Substitutions in a minibinder against a TetR-type protein

The target is an HTH tetR-type domain-containing protein from Pseudomonadota.

Target sequence: MARYSPDHKEKTRNAIIEASAARMRVGGLDAVGVAGIMAECGLTHGGFYAHFASREALLVAAIERLFDKAIDGIARSQEKYGETALSRYVDFYLSPRHRDDLAIGCPIPVLAADISRAGGEVKLAFDKGLDRLADQLGQAMPQAASRSAAKKAALALLGEMAGVLGLSRAMGDQKQSAELLSGKRKALAI

Starting binder sequence: SLLERDVRMGREVAREEGLPEEVEEELVEHIEKYPGYFSTREEMEDFVDLSVPFLEDNVRRKKQ

A model of the two together, with the target as the first chain:
């Protein structure tokens, strides 16, 4: 193979994962079809199996990538703002921008229902990602008695915000949707 | 206009963060899809910080 290289294979694998993660963030697990992803990347359908054993393996990698990026964003904010990073994260999470711009949003509200119906490795990947995200967010909780307590509080906070964000997205009454977001931000603003 | 204000503010924040030009342009493209969502510079700063890792993935993908 005159044009084969390990660096090219790794770049191709990452492109497939990145395209899958982008679609998954907007449309959930069902938005990731192998044929459509490979076509978007300019690759043949058969080339998929050089990189992934199955669609499930691709879904796992995409979920990991989504949580990696969410965690990186939180870490970036924490390095910059220290103790105020938590309140800034809450304000962003419950913002009209985050409600409406799914392409850069947290994976939790989009994926939770899909994951509840999924099996095996996909559910495990989400569980590990959620644990890692809660751990990262918990590092900004200075009043917690321990790292474990901070992680539990962060997980509860994430569930609370993801539920409100998801509901605000589903509401047809835009005034009520906006009031839900602002009311929750005010309730959490300590 | 709100779009012009948001784009200007986004570029300023991106440059203060030292983001590569291609990441700045990806940020601007995103802002243009959803104009008028930023009331304060803090809101733009938070959006940039929390979204940059996703934008960097998009830039890499487009280079292929």
């Amino acid at each position: 193979m005159a044009r084969y290289s390990p660096d090219h294979k790794e770049k191709t694998r990452n492109a497939i994962i990145e395209a899958s993660a982008a679609r998954m963030r907007v449309g959930g697990l069902d938005a990731v079809g192998v044929a459509g992803i490979m076509a978007e990347c300019g690759l043949t359908h058969g080339g998929f199996y050089a990189h992934f054993a199955s669609r499930e393996a691709l879904l796992v990698a995409a979920i990991e990538r989504l949580f990696d990026k969410a965690i990186d964003g939180i870490a970036r904010s924490q390095e910059k703002y220290g103790e105020t990073a938590l309140s800034r994260y809450v304000d962003f999470y419950l913002s009209p921008r985050h409600r409406d711009d799914l392409a850069i949003g947290c994976p939790i509200p989009v994926l939770a229902a899909d994951i509840s119906r999924a099996g095996g490795e996909v559910k495990l990947a989400f569980d590990k990602g959620l644990d890692r995200l809660a751990d990262q967010l918990g590092q900004a909780m200075p009043q917690a008695a321990s790292r474990s307590a901070a992680k539990k509080a962060a997980l509860a906070l994430l569930g609370e915000m993801a539920g409100v964000l998801g509901l605000s997205r589903a509401m047809g009454d835009q005034k009520q949707s906006a009031e839900l977001l602002s009311g929750k931000r005010k309730a959490l603003a300590i | 206009s709100l779009l012009e204000r948001d784009v200007r503010m986004g570029r300023e924040v991106a440059r203060e963060e030292g983001l590569p030009e291609e990441v700045e342009e990806e940020l601007v493209e995103h802002i243009e899809k959803y104009p008028g969502y930023f009331s304060t510079r803090e809101e733009m700063e938070d959006f940039v910080d929390l979204s940059v890792p996703f934008l960097e993935d998009n830039v890499r993908r487009k280079k292929q």

All structures and binding outcomes here are computed predictions, not measurements.

What does E17N/L50F do to the starting design? It is computed to be favorable and becomes the running best. In the binder's third helix, F50 keeps leucine's contacts with target G73, I74, Y89 and F92 and also reaches S77 and R88. In the first helix, N17 trades salt bridges with target R76 and K80 for a hydrogen bond to K80. Either substitution could account for the gain.

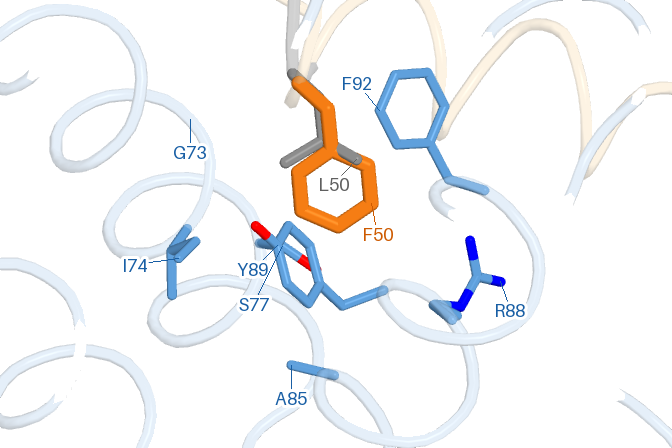
L50F, with the old side chain gray, the new one orange, and target residues including I74, Y89 and F92 blue. Each close-up shows one of several predicted models, with close polar atoms joined by dashes; the discussion ignores those that don't recur across predictions.

How does F38L/F50Y/D57K fare? This candidate is expected to be a far weaker binder and is dropped. It cannot be placed reliably on the target, so its contacts are unknown. Binder D57 forms salt bridges with target R65 and K69, which might repel a lysine, but the hydroxyl added at position 50 or the ring lost at loop position 38 could also matter.

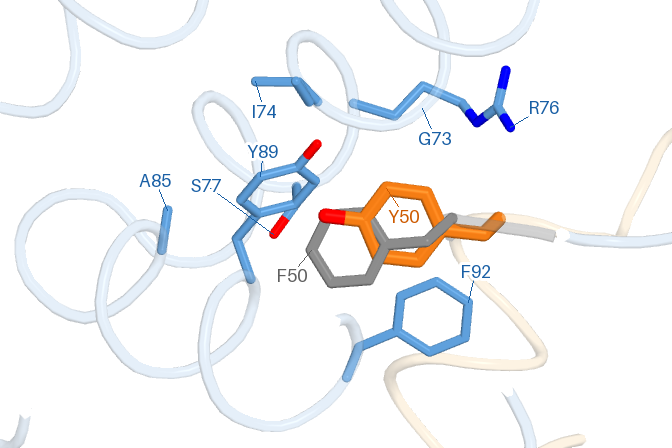
F50Y among target G73, I74, S77, Y89 and F92.

What comes of F38Y/E42V/S51K? It is far inferior by the score. Binder Y38 adds a hydrogen bond to target R97, and K51 reaches target F92 while still bonding to the I104 backbone. V42, however, gives up the salt bridge with target R88. Losing that charge pair, or putting a long cation beside hydrophobic residues, may outweigh the additions.

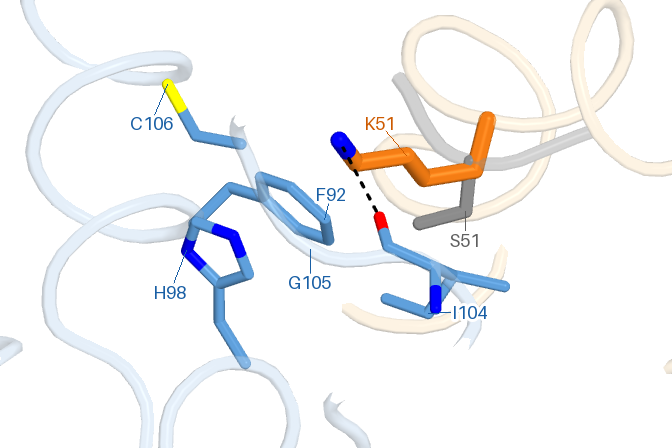
S51K beside target F92, H98 and I104.

What about E42F/F50L/F54L, all in the third helix? The combination is computed to be strongly unfavorable. F42 loses the salt bridge and only grazes target R88, L50 no longer reaches target S77 or R88, and L54 keeps target R25 and I104 but loses K69, A70 and G105. The interface thins at all three sites, so the blame cannot be assigned to one.

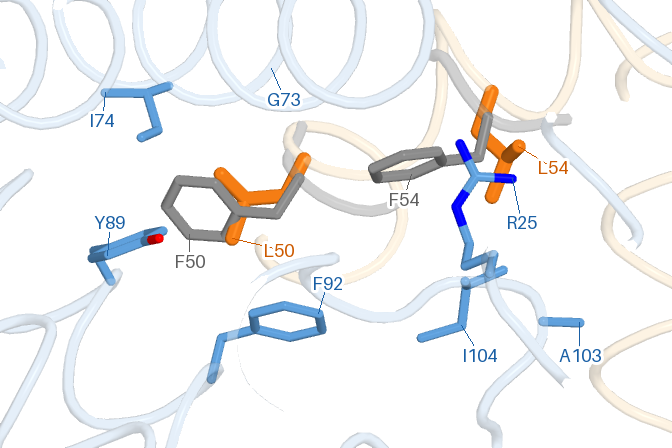
F50L and F54L with target R25, I74, Y89, F92 and I104.

How does Y34N/F50L compare? It is expected to be a weaker binder than the running best. In the binder's loop, N34 retains contact with target D101 but not R97, while L50 again falls short of target S77 and R88. Either smaller side chain could be responsible.

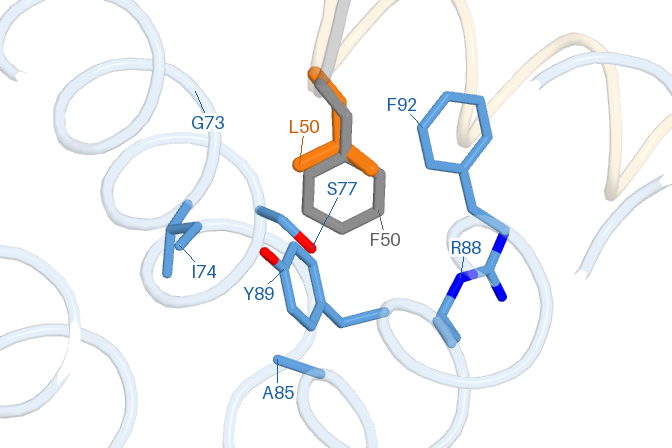
F50L near target I74, S77, R88, Y89 and F92.

What does S51R do alone? It is computed to be unfavorable. Like lysine, arginine reaches target F92 and keeps the hydrogen bond to the I104 backbone, and again binder E45 loses its salt bridge with target R88. A long, positive side chain here seems to unsettle contacts elsewhere along the helix.

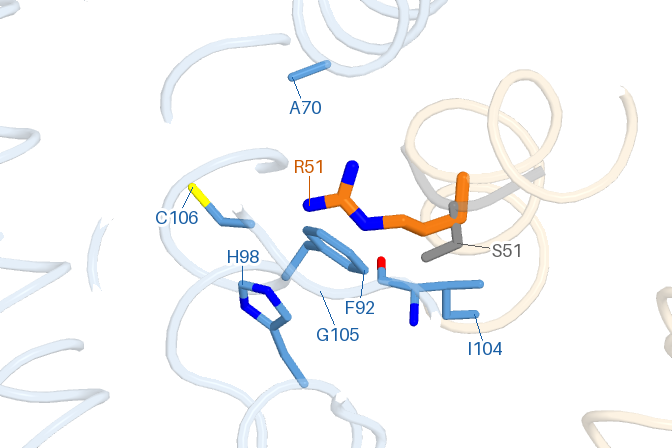
S51R beside target A70, F92, H98 and I104.

And D49Y? The candidate is expected to be a much weaker binder. Tyrosine lies against target R76, S77 and K80, as aspartate does, and adds Y81, but it cannot form the salt bridge with K80. Binder N17 also loses its hydrogen bond to that lysine. This basic patch appears to suit a small acid better than a large ring.

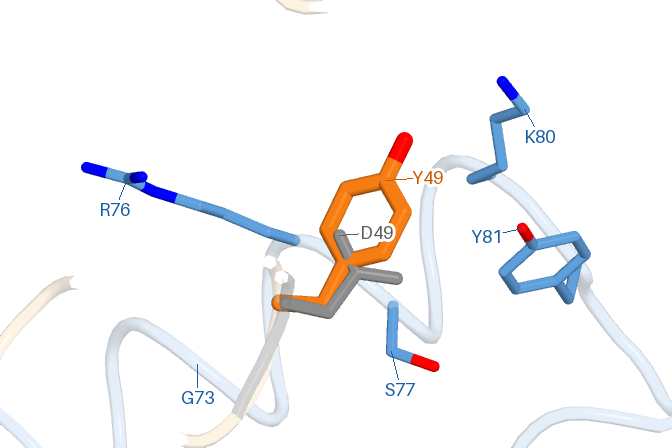
D49Y with target R76, S77, K80 and Y81.

Where does E42W/D46Y/R60K land? It is inferior by the score. W42 hydrogen-bonds to target D91 and Y46 rests against target D91, F92 and S95, but both positions lose their salt bridges with target R88. Farther along the helix, K60 lacks arginine's salt bridge with target E18. The new aromatic contacts apparently do not repay these combined losses.

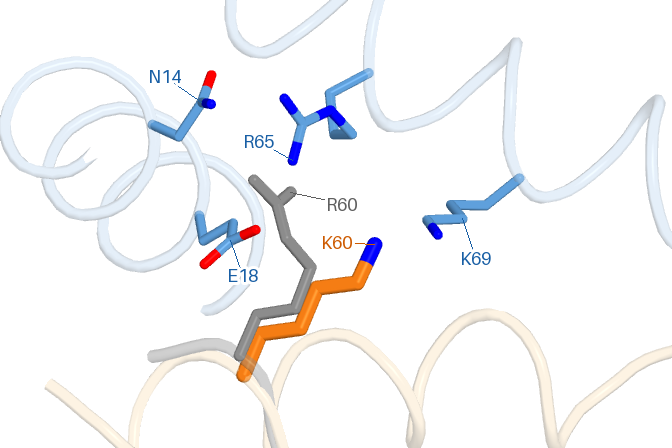
R60K near target E18, R65 and K69.

What happens with F54Y/D57N? The pair is computed to be unfavorable. Y54 gains hydrogen bonds with target R25 and the A70 backbone. N57 replaces a like-charge encounter with target E18 by a hydrogen bond, but forfeits the salt bridges with target R65 and K69. That loss is a plausible cause, though the tyrosine may contribute.

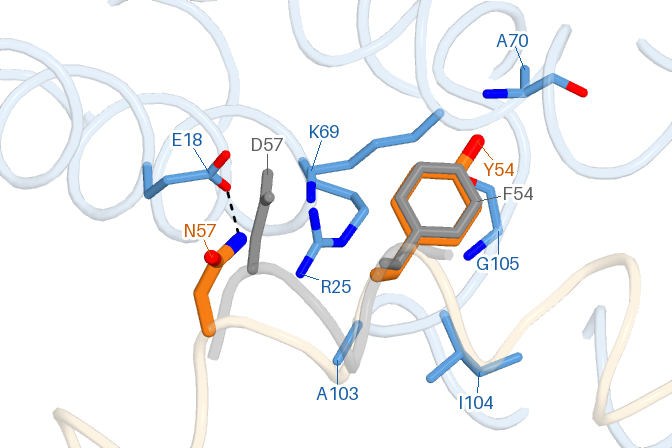
F54Y and D57N with target E18, R25, K69, A70 and I104.

What is the effect of Y34K? It is superior by the score and joins E17N/L50F in the running best. Lysine keeps the loop's contacts with target R97 and D101, adds D100, and makes hydrogen bonds involving backbone atoms with R97 and D100. Binder H30, in the second helix, also gains contacts with target R97 and D101. A flexible, positive side chain may settle more easily against this acidic target loop.

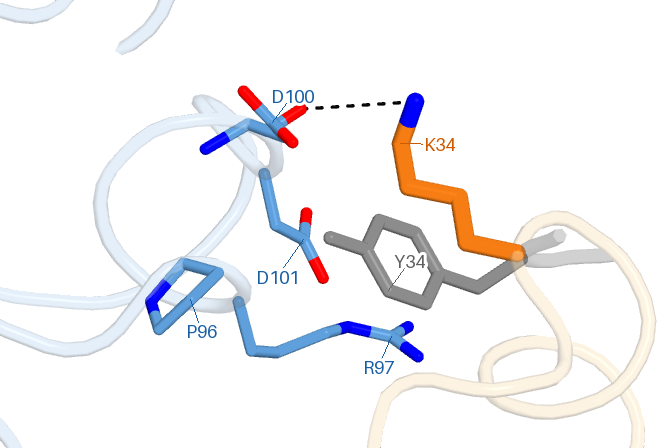
Y34K beside target P96, R97, D100 and D101.

How does K34N/F38R do on that background? It is about level by the score, so the running best stays. N34 touches only target D100, and R38 has no consistent partner. Target R97 instead forms a salt bridge with binder D6 and a hydrogen bond with binder S39, which may compensate.

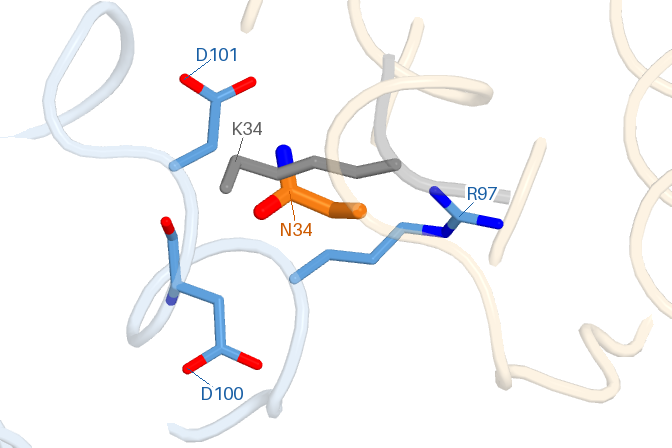
K34N near target R97, D100 and D101.

What follows from K34M/E42K/D46N? This candidate is expected to be a stronger binder, and all three substitutions are carried forward. M34 keeps lysine's contacts except the hydrogen bond to the target D100 backbone, suggesting that a charge is not required there. K42 and N46 both touch target R88, N46 with a hydrogen bond, but their salt bridges are gone. The contacts do not explain the gain, and no single substitution can be credited.

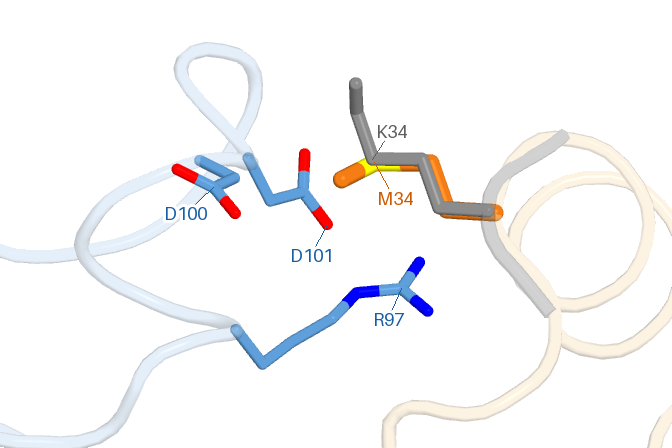
K34M with target R97, D100 and D101.

What does F50N change? It is computed to be roughly neutral and is not kept. Of phenylalanine's target partners, asparagine retains only F92. The contacts do not explain this tolerance, which cautions against treating the ring as essential.

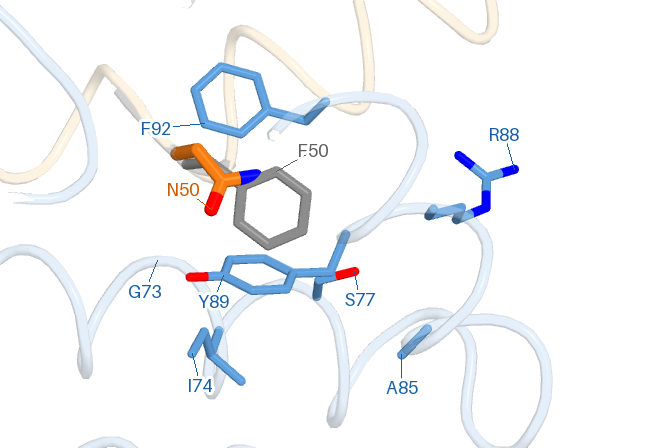
F50N among target G73, I74, S77, Y89 and F92.

How about I31A/F50D? It is far inferior by the score, and the prediction settles on no dependable binding arrangement. Aspartate would bring a charge beside target I74, Y89 and F92, where shedding water could cost more than it does for neutral asparagine. Binder I31 only brushes target R97, but shortening it might disturb the binder's own fold.

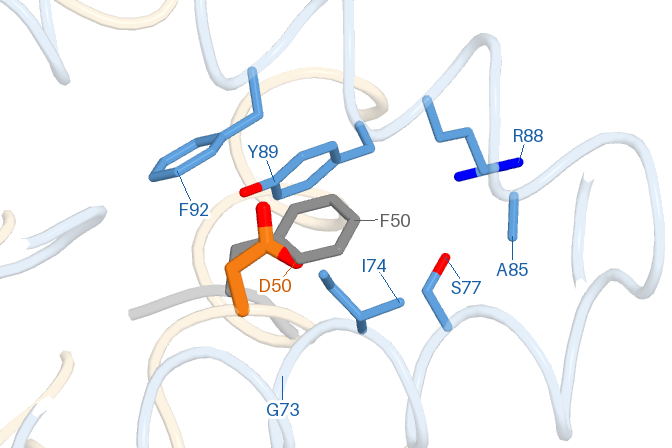
F50D overlaid on the earlier design's pose, with target I74, Y89 and F92.

What results from E45D? It is expected to bind about as well as the running best, which is retained. The shorter acid loses the salt bridge with target R88 and only skims Y81 and R88, so that bridge seems to contribute little here.

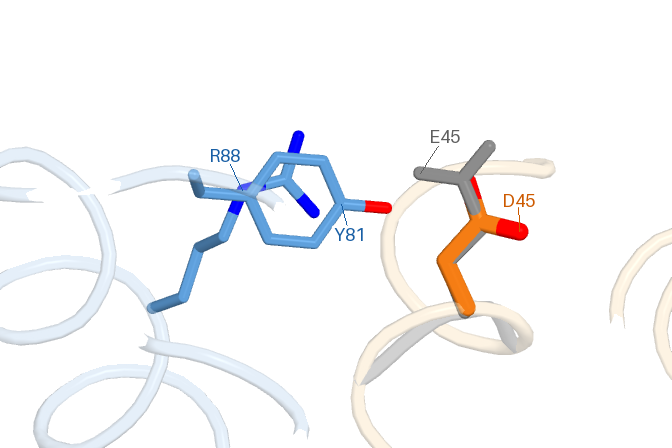
E45D near target Y81 and R88.

The best design overall carries E17N/Y34M/E42K/D46N/L50F. It is expected to be a far stronger binder than the start, and its interface is predicted with confidence.

Final binder sequence: SLLERDVRMGREVARENGLPEEVEEELVEHIEKMPGYFSTRKEMENFVDFSVPFLEDNVRRKKQ

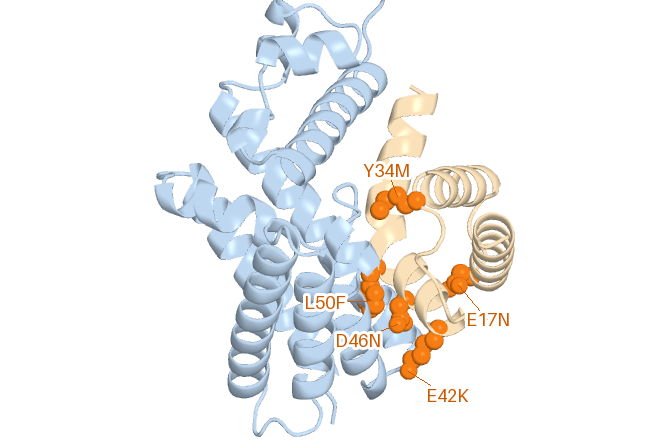
The final complex, with the target pale blue, the binder pale orange and the substituted side chains as orange spheres.

What does this target want from a binder? The predictions favor an interface carried by the third helix, with a small acid at 49 for target K80, an acid at 57 for target R65 and K69, and arginine at 60 for target E18. They also favor a small serine at 51 and phenylalanine at 54, both against target I104. Position 50 takes phenylalanine, although asparagine does about as well. In the binder's loop, they favor a long, flexible lysine or methionine at 34, against target R97, D100 and D101. Around target R88, K42 and N46 serve without salt bridges.

The predictions argue most directly against tyrosine at 49 and a long cation at 51. Aspartate, tyrosine or leucine at 50, and replacements at 54, 57 or 60, are also suspect, though only from combined substitutions. Added contacts alone are a poor guide to predicted binding.